# A helical minibinder against a LuxR-type regulator

A methionine lay at the centre of the binding site on the LuxR C-terminal-related transcriptional regulator from Kitasatospora, within a hydrophobic patch ringed by charges. All structures and outcomes described here were predicted by a model, and none was measured in an experiment.

Target sequence: MTAVDDALGDLRTSASRIGSLSDRQEEVLHLLVLDLSNQQVADHLGITERTVKAHVAALMDRLGVHSRLRLAMVALYHRMTTVPADNGHDANDRLDS

Starting binder sequence: IERELRRRIMAGFRKAFADTIELERAMRETGDQEAINALTARVKSYLRQIGDLIDELRAAARRRAA

In silico complex, binder last:
């Protein structure tokens, strides 16, 4: 499926940009994964819904996505990639052996 | 076990993207609200499953590292 394969490639690219997010943007992104509404995110963080909407727009622009569902997928993919691989990890772990 | 979890996570992403692409097409082309609602619910369900699998992956990695 070419369209799905393209989306997966875009996912990797978008996830690579997460390191550039501010701490606040990462907090907003995490809450969006939990399927919280903008108001629920606002209540959780102690900010206004308007401010949440601004953060969501900035996240979509920064990460190159155009929907909240795709944004959540980028966030989840990034969470997966932060988990260290097992002992079969590639040569990058061999620095101190 | 972690390799299998990563495979299941990626399979989940493929299913979620397939439904998201169809959802976006329905919104753009047909406006079929029943299809849009059903696809939205399915995508959200896959995202919950993916999140759960990632939690399992993190727990497995912590056990291995301990």
């Amino acid at each position: 499926m070419t369209a799905v394969d393209d989306a997966l490639g875009d996912l990797r690219t978008s996830a690579s940009r997460i390191g550039s997010l501010s701490d606040r943007q990462e907090e907003v992104l995490h809450l969006l994964v939990l399927d919280l509404s903008n108001q629920q995110v606002a209540d959780h963080l102690g900010i206004t819904e308007r401010t949440v909407k601004a953060h969501v727009a900035a996240l979509m622009d920064r990460l190159g996505v155009h929907s909240r569902l795709r944004l959540a997928m980028v966030a989840l993919y990034h969470r997966m990639t932060t988990v260290p691989a097992d002992n079969g990890h590639d040569a990058n772990d061999r620095l101190d052996s | 076990i972690e390799r299998e979890l990563r495979r299941r996570i990626m399979a989940g992403f493929r299913k979620a993207f397939a439904d998201t692409i169809e959802l976006e097409r329905a919104m753009r082309e047909t406006g079929d609200q029943e299809a849009i609602n059903a696809l939205t619910a399915r995508v959200k369900s896959y995202l919950r499953q993916i999140g759960d699998l990632i939690d399992e992956l993190r727990a497995a990695a912590r056990r291995r590292a301990a």

The 66-residue binder laid two helices across that methionine, target Met73, and its neighbours Leu76 and Met80. Each variant was made from the best design so far, the incumbent, and compared with it.

## The rim at target Asp35

The edit p.Lys44Arg, in binder helix 2, left predicted affinity about the same. Arginine kept the lysine's salt bridge to target Asp35, but lost contact with Leu69 and came near the target's positive Arg68. Either basic side chain seemed acceptable, and Lys44 stayed.

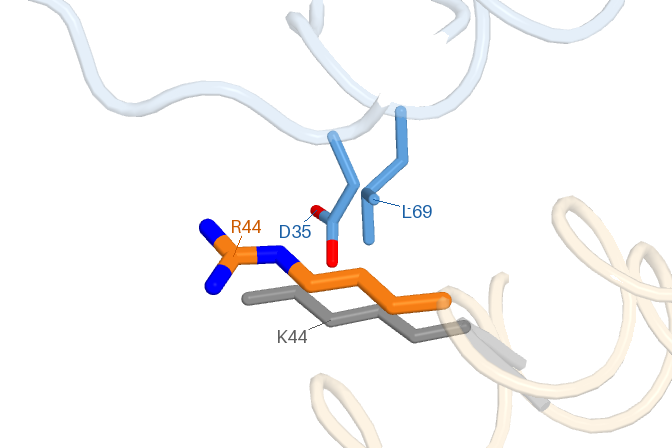
The p.Lys44Arg edit, with the old side chain in gray, the new one in orange, and target Asp35 and Leu69 in blue. Only one of the repeated predictions is pictured each time, with dashes for its possible hydrogen bonds; a bond that most other predictions lack is treated as absent in the text.

Combining p.Ile9Met, p.Lys44Arg and p.Arg64His gave a far poorer predicted binder. Met9 in helix 1 still touched target Met80, and Arg44 still paired with Asp35. Near the end of helix 2, however, His64 lost the arginine's hydrogen bond to the target Pro84 backbone and its contact with Asp86. Binder Arg6 also let go of the target Val83 backbone. A loosened hold on this loop may explain the drop.

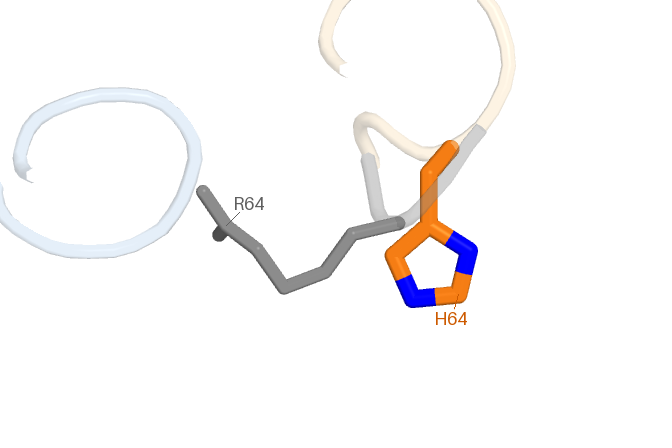
The p.Arg64His edit, with the old binder laid onto the new pose and no target residue close enough to draw.

## The patch around target Met73

With p.Phe17Leu in helix 1, predicted affinity increased, and this variant became the incumbent. Leucine retained the ring's contacts with target Ala7, Leu8 and Met73 while giving up Leu11, and binder Met10 now reached Leu8. The smaller side chain may have let the helix settle more comfortably.

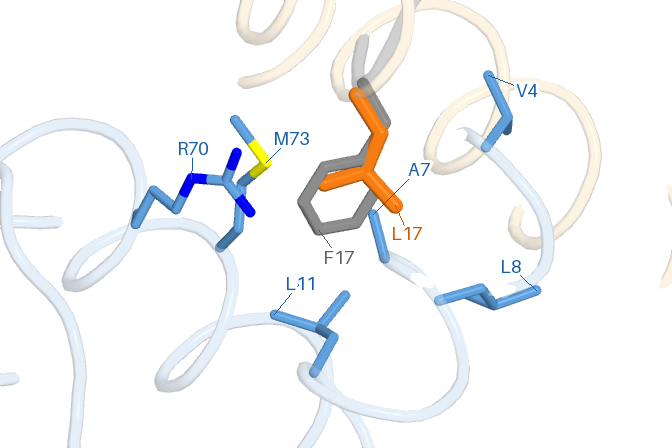
The p.Phe17Leu edit among target Ala7, Leu8, Leu11 and Met73.

One turn along, p.Thr20Asp was about level by the score and was not kept. Threonine had rested against target Arg70 and Met73; aspartate stayed on Met73 and formed a salt bridge with Arg70. The cost of stripping water from charged groups may have offset their attraction.

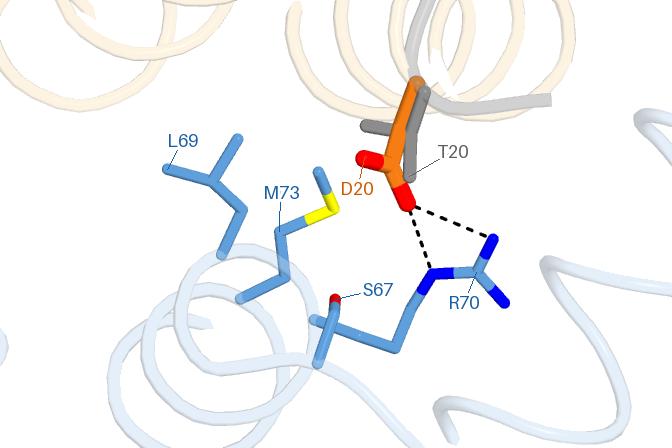
The p.Thr20Asp edit beside target Ser67, Leu69, Arg70 and Met73.

Together, p.Arg3Tyr, p.Leu17Met and p.Ile21Tyr in helix 1 were predicted to destabilize the complex. Tyr3 reached target His89, where arginine had lacked a steady partner. Met17 exchanged target Leu8 for Leu11, Tyr21 exchanged Val4 for Ala7, and binder Ala16 left Met73. The reshuffled packing perhaps fitted less well, but no single edit could be blamed.

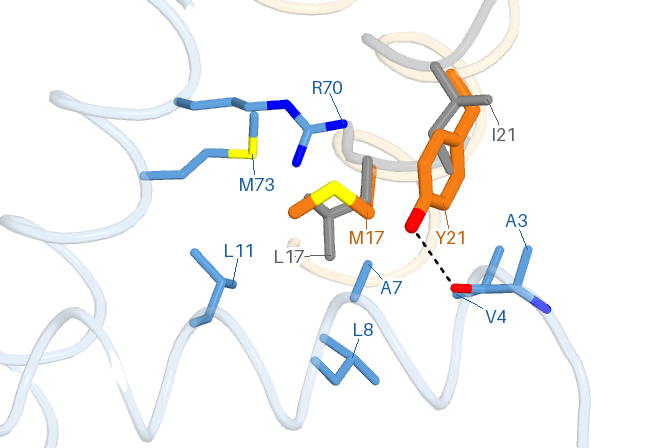
The p.Leu17Met and p.Ile21Tyr edits against target Ala3, Val4, Ala7, Leu8, Leu11 and Met73.

## Helix 2 and the edges of the site

Predicted affinity was essentially unchanged by p.Gln33Glu, so the incumbent stood. Neither side chain at this helix 2 position engaged the target steadily. New hydrogen bonds elsewhere, from binder Arg6 to the target Pro84 backbone and from binder Arg58 to Thr82, brought no evident benefit.

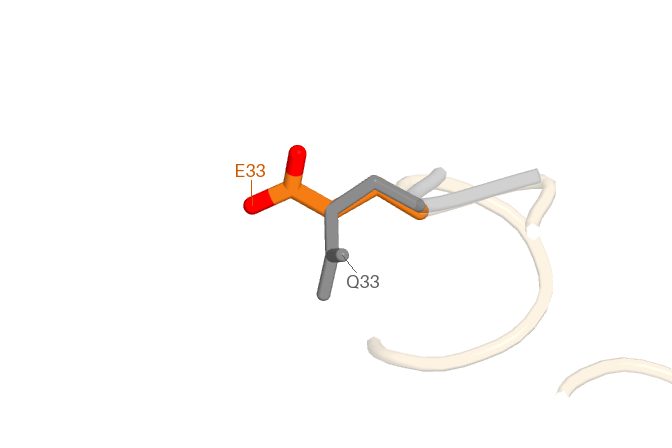
The p.Gln33Glu edit, with no target residue near enough to draw.

The variant carrying p.Ala16Trp and p.Ile54Tyr was far inferior by the score. In the incumbent, Ala16 of helix 1 touched target Met73, while Ile54 of helix 2 nestled among Leu76, Arg79 and Met80. The variant could not be placed on the target with confidence, so its contacts were unknown. Crowding by the large rings was a plausible cause.

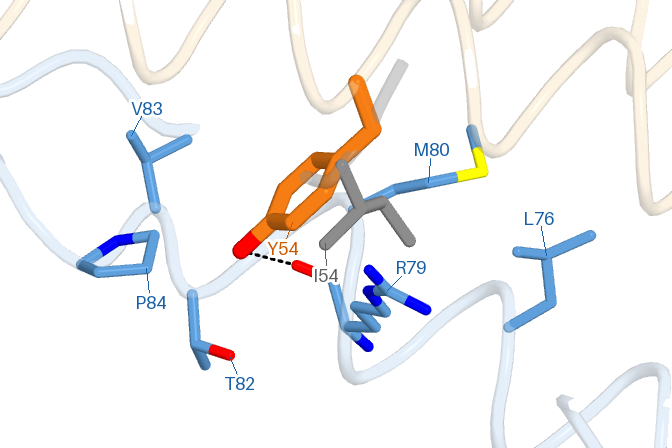
The p.Ile54Tyr edit with target Leu76, Arg79, Met80 and Val83.

The edits p.Ile1His, p.Leu47Arg and p.Arg58Glu were jointly predicted to stabilize the complex, and all were carried forward. Position 1, at the binder's tip, made no lasting contact in either form. In helix 2, Arg47 kept the leucine's contact with target Leu76, traded Met73 for Ala72, and formed a salt bridge with Asp35. Glu58 replaced a positive charge close to target Arg79 with a salt bridge to it. Better charge matching probably helped, though this variant could not show where.

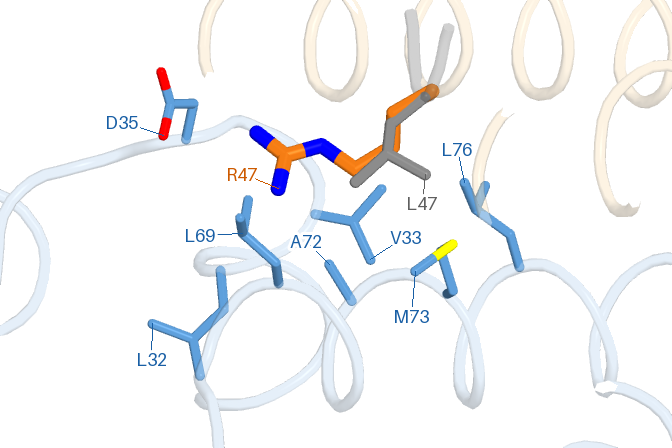
The p.Leu47Arg edit among target Asp35, Ala72, Met73 and Leu76.

## Target Arg79 and the loop beyond it

Predicted affinity decreased with p.Glu2Arg, p.Ala18Gly and p.Arg64Gln. At the start of helix 1, Arg2 gained a hydrogen bond to the target Pro84 backbone and a salt bridge with Asp86, residues that glutamate had only brushed. Gln64 lost those same interactions. Position 18 grazed target Val4 before and after, but glycine tends to weaken helices. Either that or the loss of Arg64 could have outweighed the new contacts.

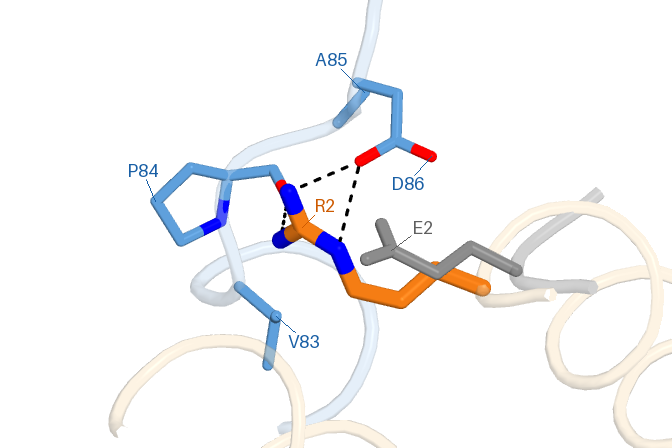
The p.Glu2Arg edit beside target Val83, Pro84, Ala85 and Asp86.

On its own, p.Glu58Ser gave a comparable predicted binder, and Glu58 stayed. Serine gave up the salt bridge with target Arg79 and only skimmed Val83, while binder Glu24 gained a hydrogen bond to Ser67. The bridge thus seemed dispensable. If position 58 had contributed to the earlier gain, removing the repelling arginine was the likelier reason.

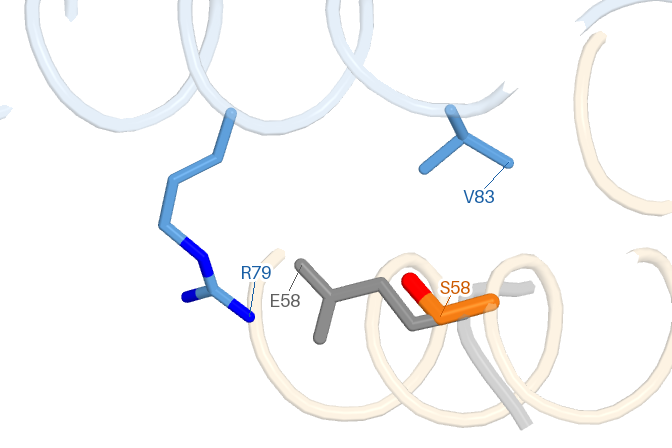
The p.Glu58Ser edit near target Arg79 and Val83.

## The flanks of the hydrophobic patch

The helix 1 pair p.Arg14Gln and p.Ala16Leu was inferior by the score. Gln14 lost the salt bridge with target Asp5 and most of the arginine's packing against Val4 and Leu8. Leu16 pressed on target Met73, which alanine scarcely reached in this incumbent, and binder Met10 lost Leu8 and Tyr77. The missing charge, the added bulk or both may have been responsible.

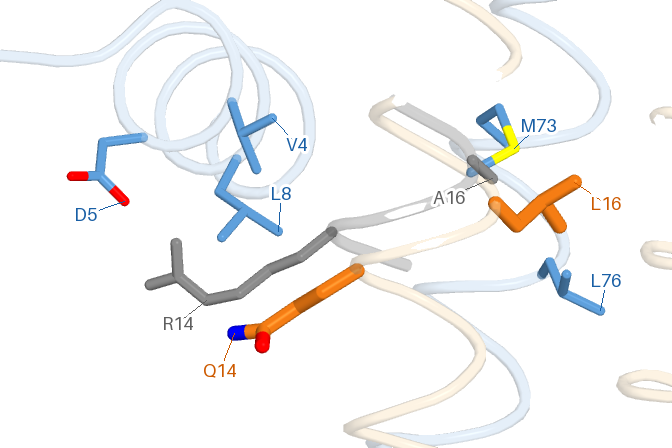
The p.Arg14Gln and p.Ala16Leu edits with target Val4, Asp5, Leu8, Met73 and Leu76.

Pairing p.Ala16Phe with p.Glu58Leu produced a poorer predicted binder. Phe16 lay against target Met73, Leu58 swapped the Arg79 salt bridge for contact with Val83, and binder Lys44 came away from Asp35 and Leu69. Since serine at 58 had shed the same bridge harmlessly, suspicion fell on the ring at 16, although leucine was not cleared.

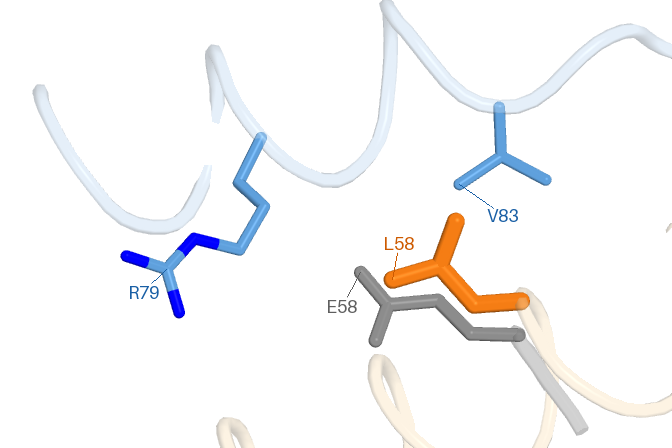
The p.Glu58Leu edit near target Arg79 and Val83.

With p.Ala16Leu and p.Glu24Tyr, predicted affinity decreased. Leu16 again met target Met73, while Tyr24, farther along helix 1, forfeited the salt bridge to Arg70 and hardly reached Ser67. Binder Thr20 also lost Arg70. Every variant that enlarged Ala16 had fared worse, which suggested limited room, but each had carried another edit.

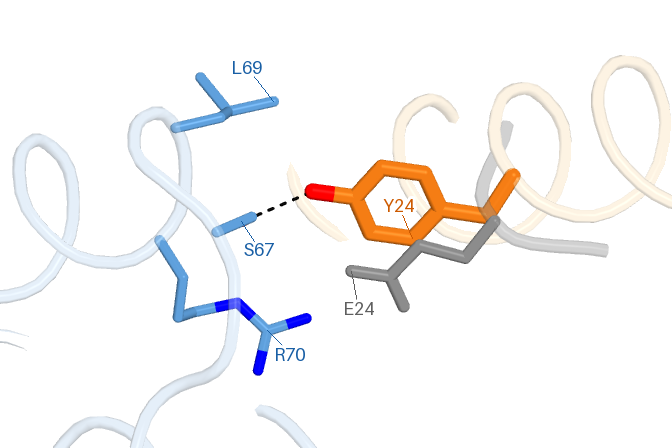
The p.Glu24Tyr edit beside target Ser67, Leu69 and Arg70.

The combination of p.Ile21Met and p.Ile54Tyr was predicted to destabilize the complex greatly. Met21 kept target Ala3 and Val4 and added Ala7. Tyr54 held Met80 but lost Leu76 and Arg79, and binder Leu17 slipped off Met73. Both variants containing Tyr54 had dropped steeply, hinting that its ring did not fit the space isoleucine filled, though it was never tested alone.

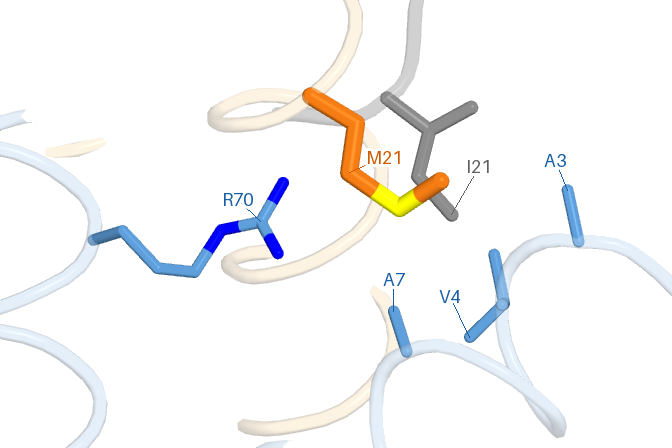
The p.Ile21Met edit with target Ala3, Val4, Ala7 and Arg70.

## The charges at target Arg70 and Asp35

The variant with p.Thr20Asp and p.Ala66Gln was superior by the score and became the incumbent. Asp20 again turned contact with target Arg70 into a salt bridge while staying on Met73, and binder Leu17 also reached Arg70. Position 66, at the binder's end, had no steady partner before or after. Because p.Thr20Asp alone had been neutral in an earlier incumbent, the contacts did not fully explain this gain.

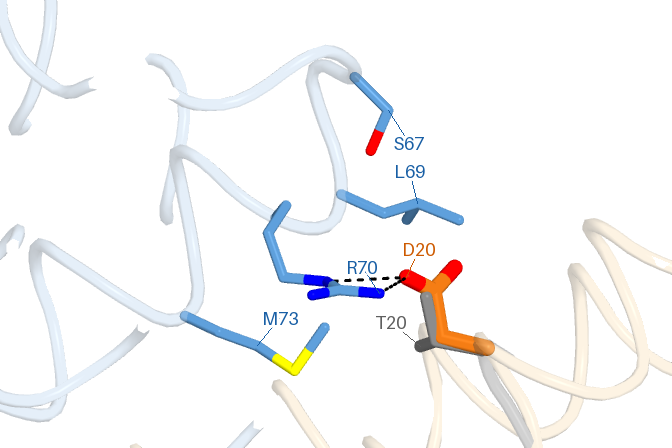
The p.Thr20Asp edit among target Ser67, Leu69, Arg70 and Met73.

The reversion p.Arg47Leu made little difference to predicted affinity, and Arg47 stayed. Leucine lost target Asp35 and Ala72, kept Leu76 and regained Met73. Hydrophobic packing apparently served about as well here as a salt bridge at the rim.

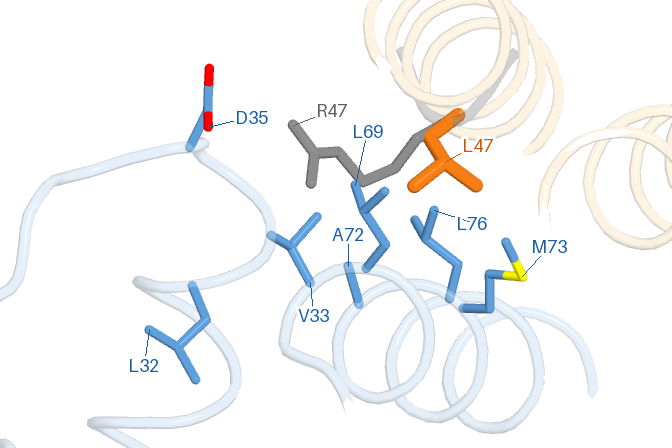
The p.Arg47Leu edit among target Asp35, Ala72, Met73 and Leu76.

## The interface as a whole

The best design carried p.Ile1His, p.Phe17Leu, p.Thr20Asp, p.Leu47Arg, p.Arg58Glu and p.Ala66Gln. It was a far better predicted binder than the starting design, and its interface was modelled with confidence.

Final binder sequence: HERELRRRIMAGFRKALADDIELERAMRETGDQEAINALTARVKSYRRQIGDLIDELEAAARRRAQ

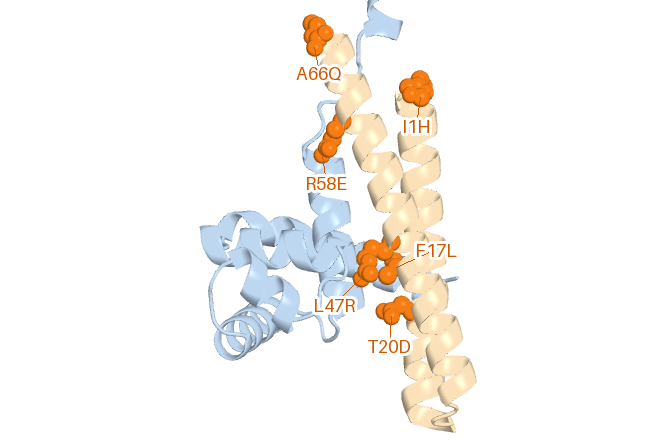
The whole final complex, with the target in pale blue, the binder in pale orange, and side chains that differ from the start as orange spheres.

The predictions favored a hydrophobic binder face, built from Ile9, Met10, Phe13, Leu17, Ile21, Ile50 and Ile54, over the target's N-terminal helix and its Met73, Leu76, Tyr77 and Met80. Leucine in place of phenylalanine at 17 was the only gain traced to a single edit.

Around that face, they favored complementary charges: binder Arg14 by target Asp5, lysine or arginine at 44 by Asp35, Glu24 and optionally Asp20 by Arg70, and Asp55 by Arg79. Binder Arg6 and Arg64 held the backbone of the target loop. Position 47 accepted arginine or leucine, and 58 accepted glutamate or serine.

On the less certain evidence of combined edits, the predictions favored avoiding bulk at binder position 16, tyrosine at 54, a positive charge at 58, and the loss of Arg14, Glu24 or Arg64.